# A minibinder against a Microbacterium TfoX N-terminal domain-containing protein

Target sequence: MSASEEREALAARIRATISETDVREMRMFGGVGFMVNDALAIVAEHGGSALVRTDPALRGDRLSRGAIPAVMSTGRVMGDAWLRLPSAVLADDAELAEWVAVGIHAGDRLREQGD

Starting binder, 66 residues: MSALERILRFFSERIGLRPSFEEFFSEVKKAEDGTSFTLADLIDMYDEFRRDPRRVVRELEELLRR

The predicted pose of the binder on its target:
């Protein structure tokens, strides 16, 4: 399966998981982002990994569960509100659903705080 | 106009404001080379602008001079 096909397969699984009605997809080269309740919650990446929004205060918990720092191709690590989920972490649908909920809840909390 | 030129203009005009990610994303999508950027690139740039807008603008100005 190509890296593009892996991204689309993950995007389809994410889409099937989201029960909220206020959902829009954003597409750019290398990613399919999911805007839920007007906040970007999770991005399906080229190659089948995901970027997920997290509350910075809970970053340590997410890292302990298999999330990793979101290192960009330049070597720069994205800010503390985002983590990368390797494809292996997302293999099980129940675990995927939990991570999607993490992203949605983090986005909801950000919006409630006025961001 | 290139995506980088559009990003610089967008951020320069909005120092002290709180543009949404969607507004930023839409502006970048208008560029001829907008598909050169990943969503991760745009998220990172946007978050850095929100945190330190003047530094981001300076860095973009320097990048475009190369």
């Amino acid at each position: 399966m190509s890296a593009s096909e892996e991204r689309e397969a993950l995007a389809a699984r994410i889409r099937a998981t989201i029960s909220e009605t206020d959902v829009r997809e954003m597409r750019m080269f290398g990613g399919v982002g999911f805007m839920v309740n007007d906040a970007l919650a999770i991005v399906a990446e080229h190659g089948g990994s995901a970027l997920v929004r997290t509350d910075p205060a809970l970053r340590g918990d997410r890292l302990s569960r298999g999330a990793i720092p979101a290192v960009m191709s330049t070597g720069r690590v994205m800010g503390d509100a985002w983590l990368r989920l390797p494809s292996a972490v997302l293999a099980d649908d129940a675990e995927l659903a939990e991570w999607v909920a993490v992203g949605i809840h983090a986005g909801d909390r950000l919006r409630e705080q006025g961001d | 106009m290139s995506a980088l030129e559009r990003i610089l203009r967008f951020f320069s005009e909005r120092i002290g404001l709180r543009p949404s990610f969607e507004e930023f994303f839409s502006e970048v999508k208008k560029a001829e080379d907008g598909t050169s950027f990943t969503l991760a690139d745009l998220i990172d740039m946007y978050d850095e602008f929100r945190r330190d807008p003047r530094r981001v603008v300076r860095e973009l100005e320097e990048l475009l001079r190369r």

The site on this TfoX domain protein centers on strands bearing Met26, Met28, Gly31, Gly33, Leu40, Val43 and Trp82. Target loops add Phe29, Met72, Ser73 and Met78, while Arg24, Arg53, Arg76 and Asp115 supply charges. The binder meets this surface mainly with helices 2 and 3.

All structures and binding changes here are computed predictions, not measurements. Each mutant is made from and compared with the incumbent, the best design so far, and mutations always refer to binder residues.

## Helices 2 and 3 against the strands

With Arg18→Glu + Phe25→Arg + Asp44→Arg, the binder is predicted to bind far less avidly. In the incumbent, loop residue Arg18 pairs with target Asp115, Phe25 on helix 2 lies over target Met26, Arg27 and Met28, and Asp44 on helix 3 pairs with target Arg76. The mutant has no reliable placement. Reversing those charges could replace attraction with repulsion, and arginine is a poor match for methionines, but the effects cannot be separated.

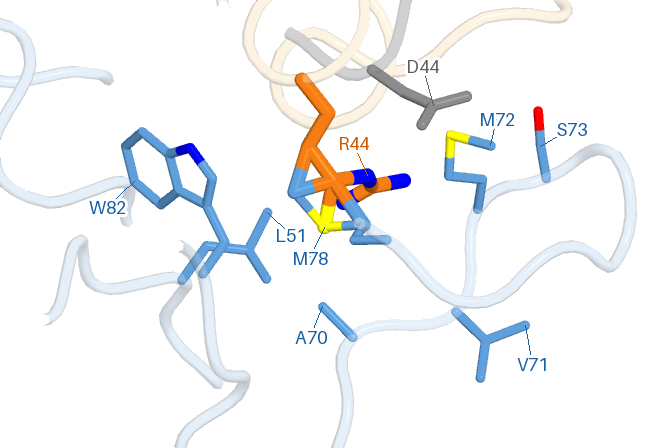
Asp44→Arg near target Met72, Ser73, Met78 and Trp82, with the old side chain in gray, the new one in orange and target residues in blue. Throughout, dashed lines are the polar contacts of just the one model drawn; the text goes by what most predictions agree on, which may be fewer bonds.

The modelled grip of the Phe21→Gln + Ala40→Leu + Arg50→His mutant loosens. Its position on the target is uncertain, so the clues lie in the old contacts: Phe21 rests on target Met26 and Leu40, Ala40 grazes target Leu51, Met72 and Met78, and Arg50 forms a salt bridge with target Asp115. Lost hydrophobic cover, crowding or lost charge could each contribute.

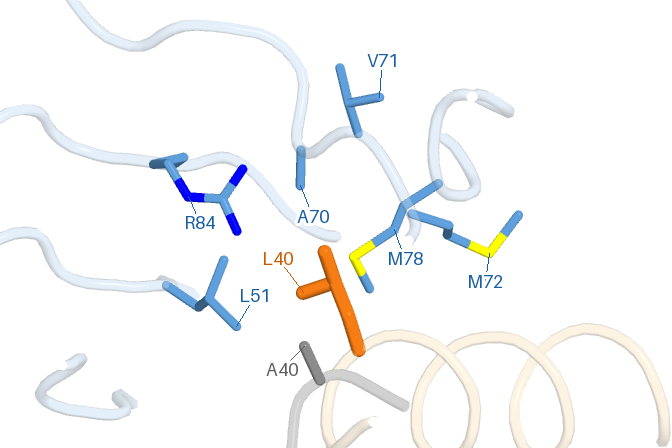
Ala40→Leu beside target Leu51, Met72, Met78 and Arg84.

For Thr35→Phe + Ile43→Val, the computed binding verdict is unfavorable. Binder Thr35, in a loop, only brushes target Phe29, whereas Ile43 on helix 3 sits against target Leu40, Met78 and Trp82. Valine is one carbon smaller and may underfill that space, though there is no dependable structure and the new phenylalanine could also be responsible.

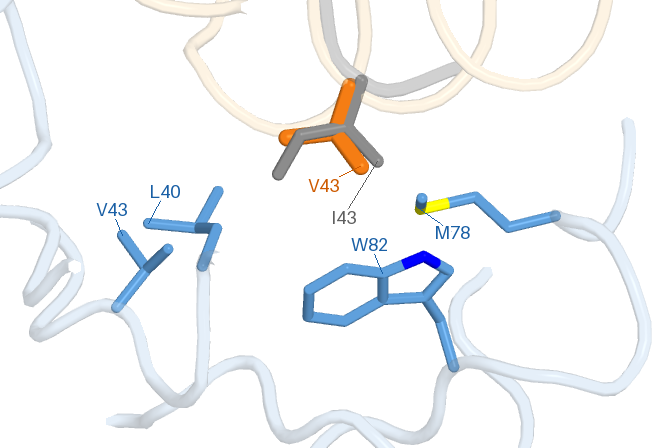
Ile43→Val among target Leu40, Val43, Met78 and Trp82.

With Leu39→Phe + Asp47→Glu, the binder is predicted to hold the target more firmly. On helix 3, Leu39 contacts target Met28, Gly31, Val32 and Val43; phenylalanine keeps target Gly31 and Val43 and trades the others for Met26, Gly33 and Leu40. Glycines leave a strand's backbone exposed, which plausibly suits a flat ring. The longer Glu47 keeps the hydrogen bond to target Trp82 and adds a salt bridge to target Arg53, while binder Asp44 stops packing against target Arg76. Either mutation may supply the gain, and both carry forward.

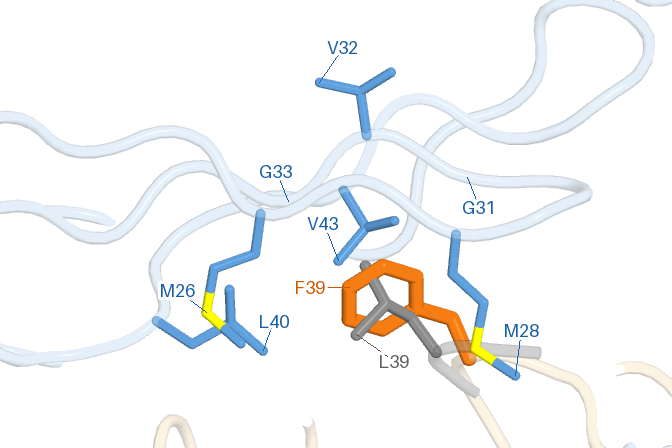
Leu39→Phe over target Met26, Gly31, Gly33, Leu40 and Val43.

In predicted binding, Asp41→Gln + Ile43→Tyr makes the binder far inferior to the incumbent. Binder Asp41, on helix 3, hydrogen-bonds to target Ser73, and Ile43 occupies the hydrophobic patch by target Trp82. Tyrosine may be too bulky and polar for that patch, and glutamine may miss the serine, but the mutant cannot be placed well enough to tell.

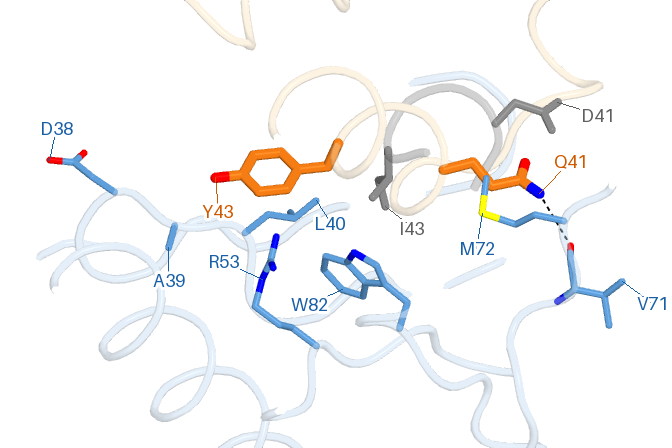
Ile43→Tyr + Asp41→Gln with target Leu40, Arg53, Met72 and Trp82.

With Asp41→Leu + Ile43→Val, the binder is expected to bind much less avidly. No clear bound arrangement emerges. A leucine side chain cannot hydrogen-bond to target Ser73, and valine offers less surface to target Leu40, Met78 and Trp82, so neighboring polar and hydrophobic contacts may suffer together.

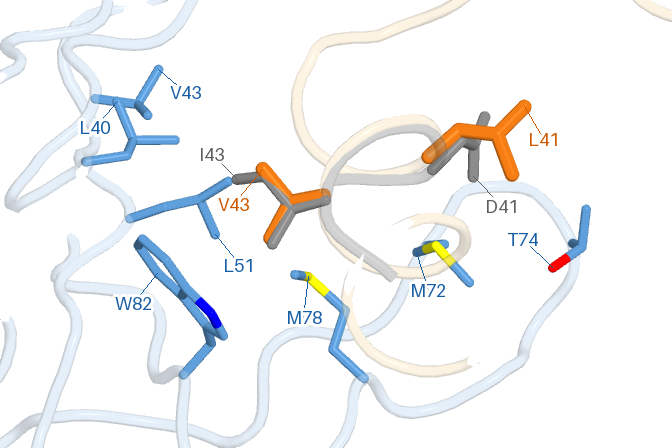
Ile43→Val + Asp41→Leu with target Leu40, Met72, Thr74, Met78 and Trp82.

## The target's Phe29 loop and neighboring surfaces

The predicted grip of the Lys29→Ala + Phe37→Ile + Asp44→Gln mutant tightens. On helix 2, Lys29's hydrogen bond to the backbone of target Arg27 gives way to alanine packing against target Met28 and Phe29. In the binder loop, Phe37 only skims target Met28, while Ile37 settles against target Phe29. Gln44 retains target Met72 and adds a hydrogen bond to the backbone of target Gly79.

Binder Phe25 and Val28 also gain contact with target Phe29, and binder Phe39 bonds to it backbone to backbone. In exchange, binder Phe25 leaves target Arg27 and binder Leu42 leaves target Met28. Surrounding the target's aromatic ring with nonpolar groups is a plausible benefit, though no single mutation can be credited. All three join the incumbent.

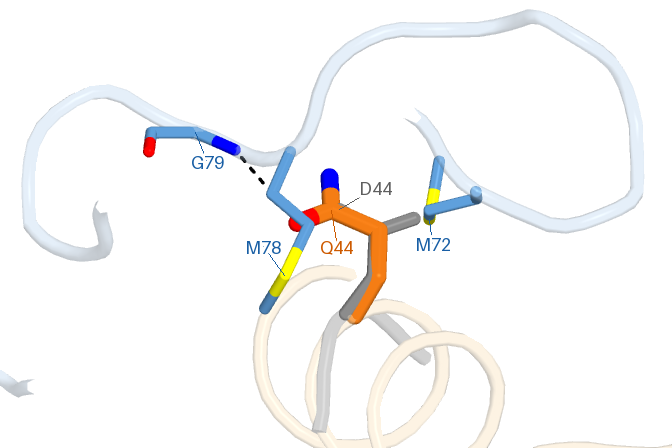
Asp44→Gln next to target Met72, Met78 and Gly79.

For Thr35→Tyr + Phe39→Leu + Glu48→Asp, the predicted binding verdict is roughly neutral. Leu39 loses target Met26, Gly33 and Leu40, but keeps the backbone bond to target Phe29 and now packs against that residue. Asp48 preserves the salt bridge to target Arg76, which binder Gln44 now also contacts. Neither side chain at binder position 35 engages the target steadily. Gains and losses may cancel, and the incumbent stays.

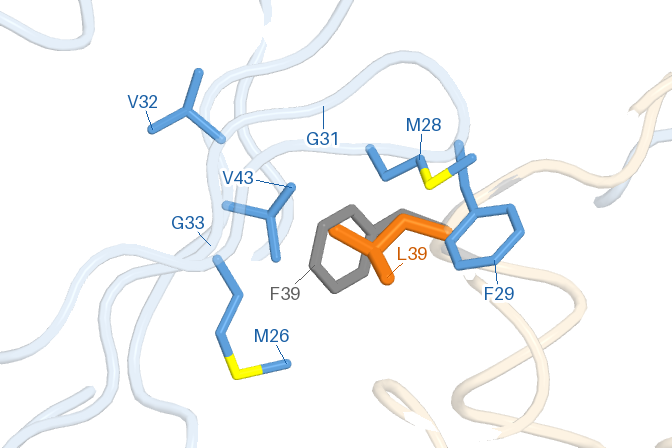
Phe39→Leu by target Met26, Phe29, Gly31, Gly33 and Val43.

With Phe39→Trp + Ala40→Met + Glu47→Ile, the modelled binder holds the target far less firmly. Its placement is unreliable. Tryptophan may overfill the space above target Gly31 and Gly33, methionine may crowd target Met78 where alanine fits, and isoleucine cannot reproduce Glu47's polar bonds to target Arg53 and Trp82.

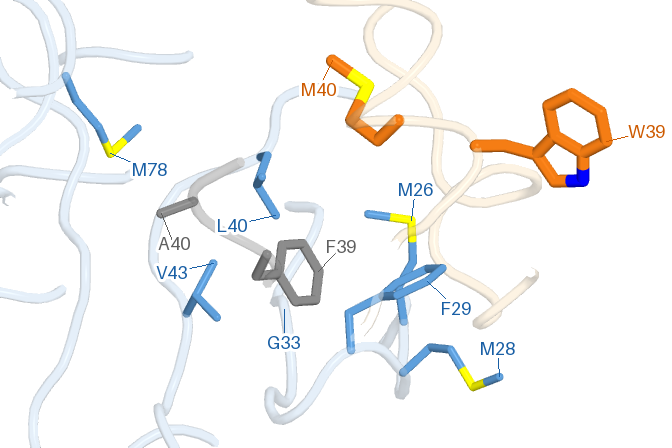
Phe39→Trp + Ala40→Met, laid onto the incumbent's pose, with target Met26, Phe29, Gly33, Leu40 and Met78.

In computed binding, Ala29→Lys + Phe39→Tyr leaves the binder about on par with the incumbent. Lys29 recovers its bond to the backbone of target Arg27. Tyr39 still covers the target's glycines and hydrogen-bonds to the backbone of target Met26. Binder Phe25 and Leu42 regain target Arg27 and Met28 respectively, but binder Phe25, Val28 and Ile37 all release target Phe29. This looks like an even trade, and neither mutation is kept.

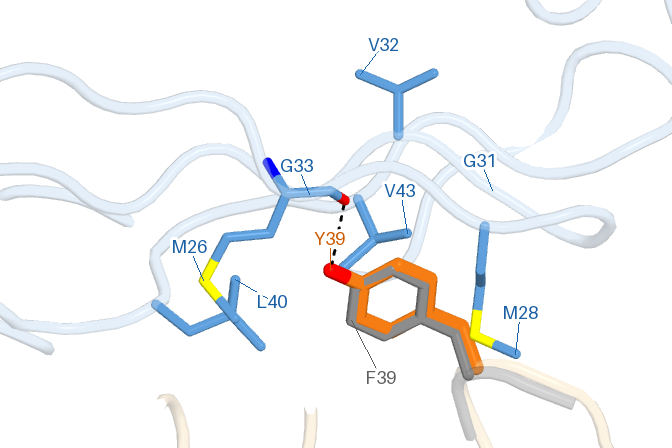
Phe39→Tyr over target Met26, Met28, Gly31, Gly33 and Val43.

With Ala40→Glu + Ile43→Val, the binder is predicted to bind far less avidly. Both original residues touch target Met78, and Ile43 also meets target Leu40 and Trp82. Adding a charge here while trimming the adjacent hydrophobic side chain probably spoils the fit, although no trustworthy structure shows how.

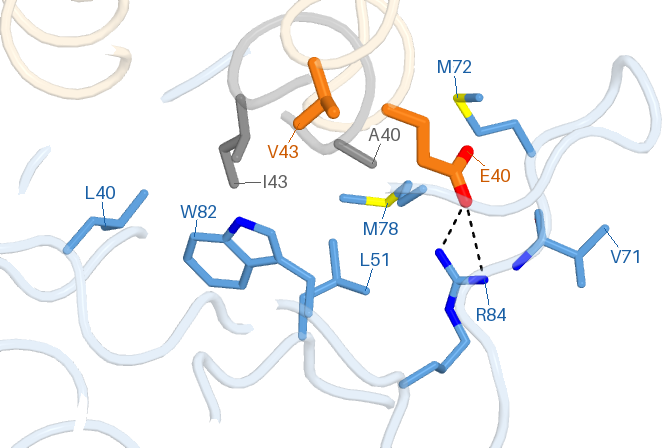
Ala40→Glu + Ile43→Val among target Leu40, Met72, Met78, Trp82 and Arg84.

The computed grip of the Val28→Gln + Phe39→Glu + Ala40→Ile mutant loosens sharply. Its bound position is unresolved. The mutations make binder Val28, a partner of target Phe29, polar, replace the ring over the target's glycines with a carboxylate, and add branched bulk against target Met78. Burying an unpaired charge is generally costly, but any of the three could matter.

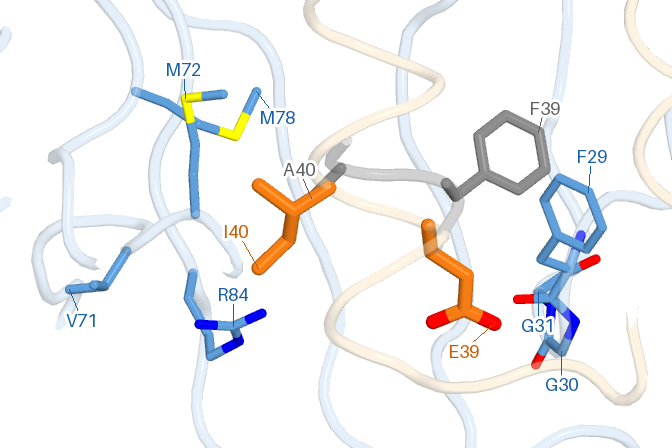
Phe39→Glu + Ala40→Ile with target Phe29, Gly31, Met72 and Met78.

## The polar edges

For Leu17→Lys + Glu48→Asp, the modelled binding verdict is favorable. Binder loop position 17 has no lasting target contact in either form, and Asp48 pairs with target Arg76 just as glutamate does. Binder Phe25 regains target Arg27, yet binder Glu47 loses its salt bridge to target Arg53, and binder Glu22 comes near the like charge of target Asp38. These contacts do not explain the gain. Both mutations carry forward.

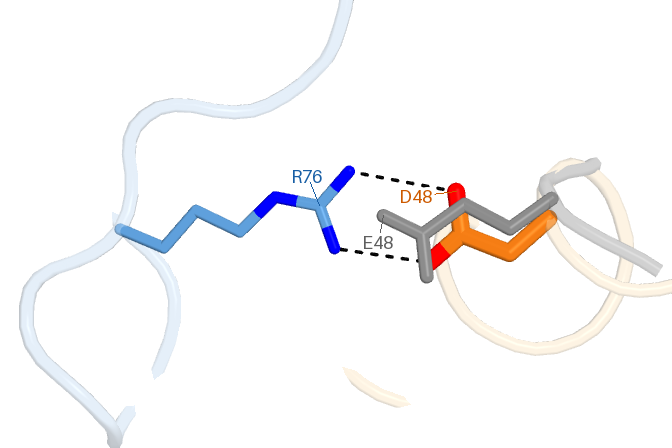
Glu48→Asp beside target Arg76.

With Asp41→Ser + Asp48→Thr, the binder is expected to hold the target less firmly. Asp41 hydrogen-bonds to the side chain and backbone of target Ser73, whereas serine merely grazes target Met72. Thr48 gives up the salt bridge to target Arg76 and finds no steady replacement. Losing these polar ties to the target loop likely accounts for the decline.

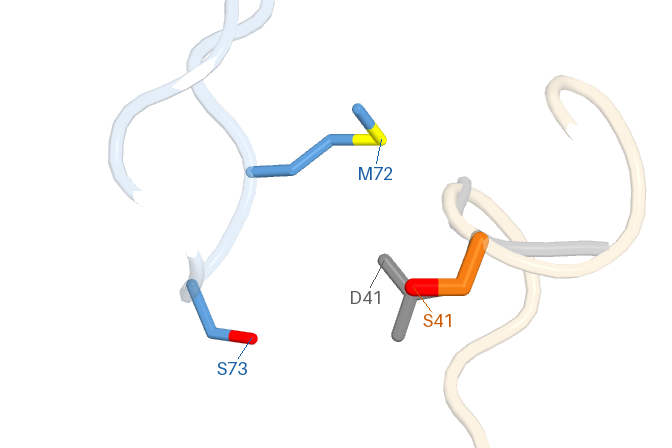
Asp41→Ser near target Met72 and Ser73.

In predicted binding, Glu22→Phe + Ile37→Tyr + Arg50→Lys puts the binder about level with the incumbent. Phe22, on helix 2, replaces the salt bridge to target Arg24 with packing on the same residue and keeps target Met26. Tyr37 touches target Phe29 more lightly than isoleucine does, and binder position 50 remains in marginal contact with target Asp115. Binder Phe25, Thr35 and Glu47 lose target Arg27, Phe29 and Trp82 respectively. The new packing may offset these losses; the incumbent stays.

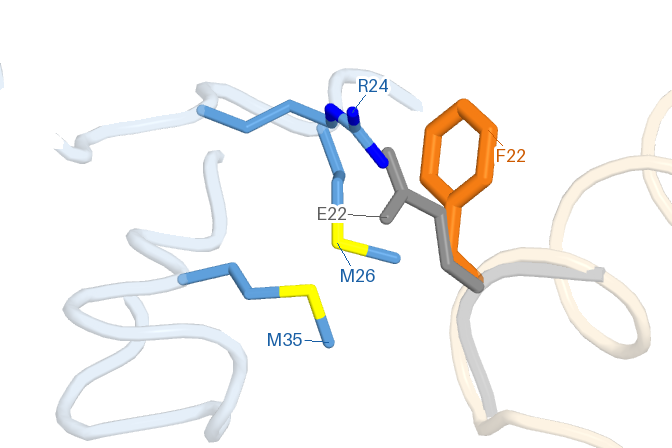
Glu22→Phe with target Arg24, Met26 and Met35.

## The hydrophobic face from target Phe29 to Met78

With Ala3→Ile + Ala29→Lys + Phe39→Leu, the binder is predicted to bind less avidly. Ile3 on helix 1 and Lys29 both pick up target Phe29, and Leu39 forms a backbone bond with it, but binder Ile37 lets go of it and binder Phe25 leaves target Arg27. Leu39 also loses target Met26, Gly33 and Leu40. The same leucine appears in an earlier neutral mutant, so any cost of its smaller footprint seems to depend on the surrounding sequence.

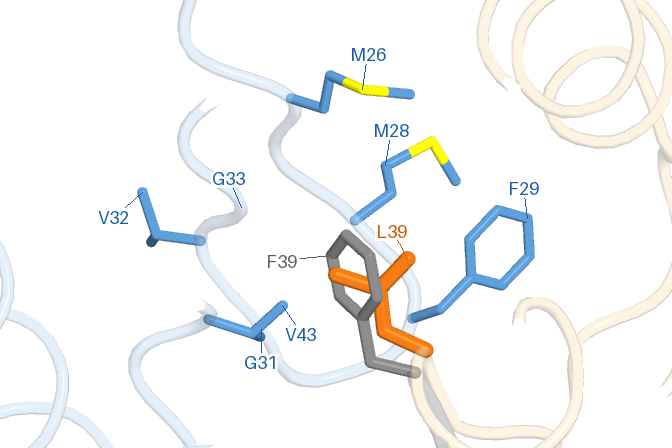
Phe39→Leu near target Met26, Phe29, Gly31, Gly33 and Val43.

The modelled grip of the Phe25→Leu + Ala40→Gln mutant loosens greatly. Leu25 keeps target Met26 and Phe29 but no longer spans target Arg27 and Met28. Gln40 stays against target Met78 and adds a hydrogen bond to target Arg84. Binder Phe39 gains packing with target Phe29, while binder Ile37 loses it and binder Phe21 leaves target Met26. The new bond apparently cannot make up for thinner cover of the strand, possible crowding at binder position 40, or both.

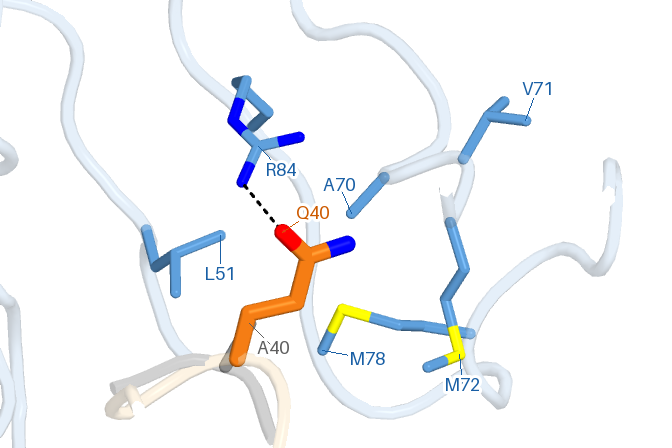
Ala40→Gln among target Leu51, Met72, Met78 and Arg84.

For Arg14→Asn + Val28→Ala + Leu42→Ile, the computed binding verdict is favorable. Binder position 14, on helix 1, makes no consistent target contact before or after. Ala28 and Ile42 lie against target Phe29 as their predecessors do, and binder Phe39 loses target Met26. The reshaped side chains might seat the target's ring better, but the contacts give no clear reason. This mutant becomes the incumbent.

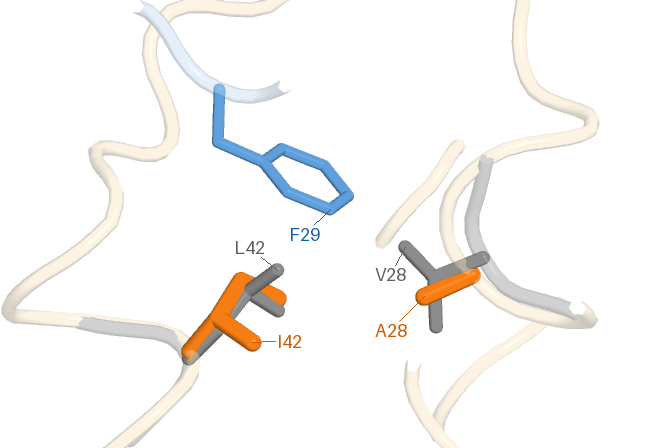
Val28→Ala + Leu42→Ile around target Phe29.

With Ala3→Val + Leu63→Trp, the binder is predicted to hold the target about as firmly as before. Val3 just reaches target Phe29, and binder position 63, on helix 4, stays out of steady contact. Binder Glu47 recovers its salt bridge to target Arg53 without evident net benefit. Neither mutation is kept.

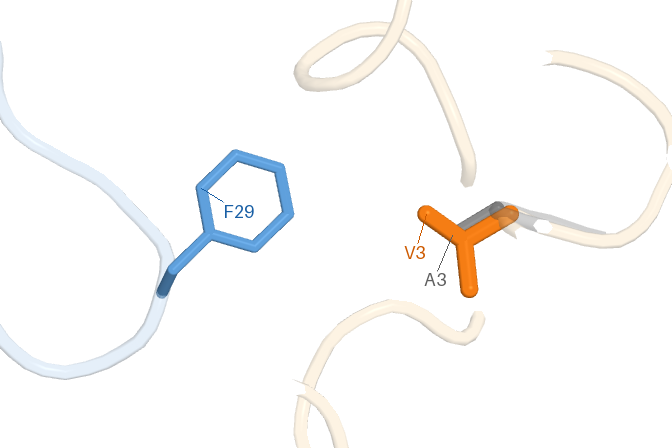
Ala3→Val near target Phe29.

## The whole interface

The best design carries Arg14→Asn + Leu17→Lys + Val28→Ala + Lys29→Ala + Phe37→Ile + Leu39→Phe + Leu42→Ile + Asp44→Gln + Asp47→Glu + Glu48→Asp. It is predicted to bind far better than the starting design, with a confidently modelled interface.

Final sequence: MSALERILRFFSENIGKRPSFEEFFSEAAKAEDGTSITFADIIQMYEDFRRDPRRVVRELEELLRR

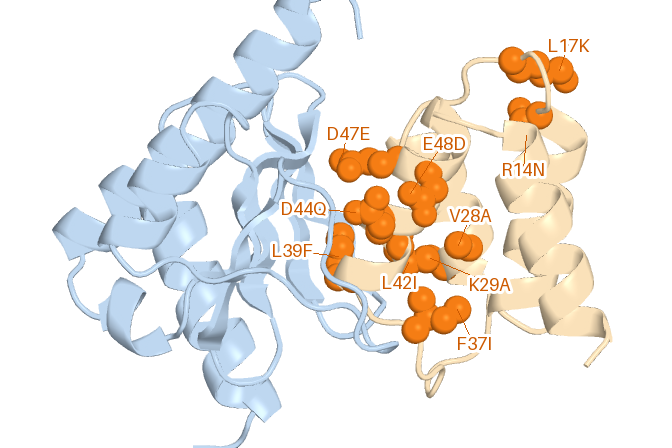
The final complex, with the target in pale blue, the binder in pale orange and side chains that differ from the start as orange spheres.

The predictions favor a hydrophobic center with polar contacts at its edges, although every mutant combines changes, so individual preferences are inferred. Binder Phe21 and Phe25 give aromatic cover to the strand around target Met26. Binder position 39 suits phenylalanine over the target's glycines, with tyrosine or leucine tolerated in some settings. Binder Ile43 fits against target Leu40, Met78 and Trp82, alongside a small alanine at binder position 40. Compact side chains at binder positions 28, 35, 37 and 42 gather around target Phe29.

At the edges, the favored design links binder Asp41 to target Ser73, binder Gln44 to the backbone of target Gly79, binder Glu47 to target Trp82, and an acid at binder position 48 to target Arg76. It does without salt bridges to target Arg53 and Asp115.

On the binder, the predictions argue against enlarging Ala40, replacing Phe25, Asp41 or Ile43, and putting tryptophan or glutamate at position 39. Every mutant containing one of these changes is predicted to bind more weakly than its incumbent.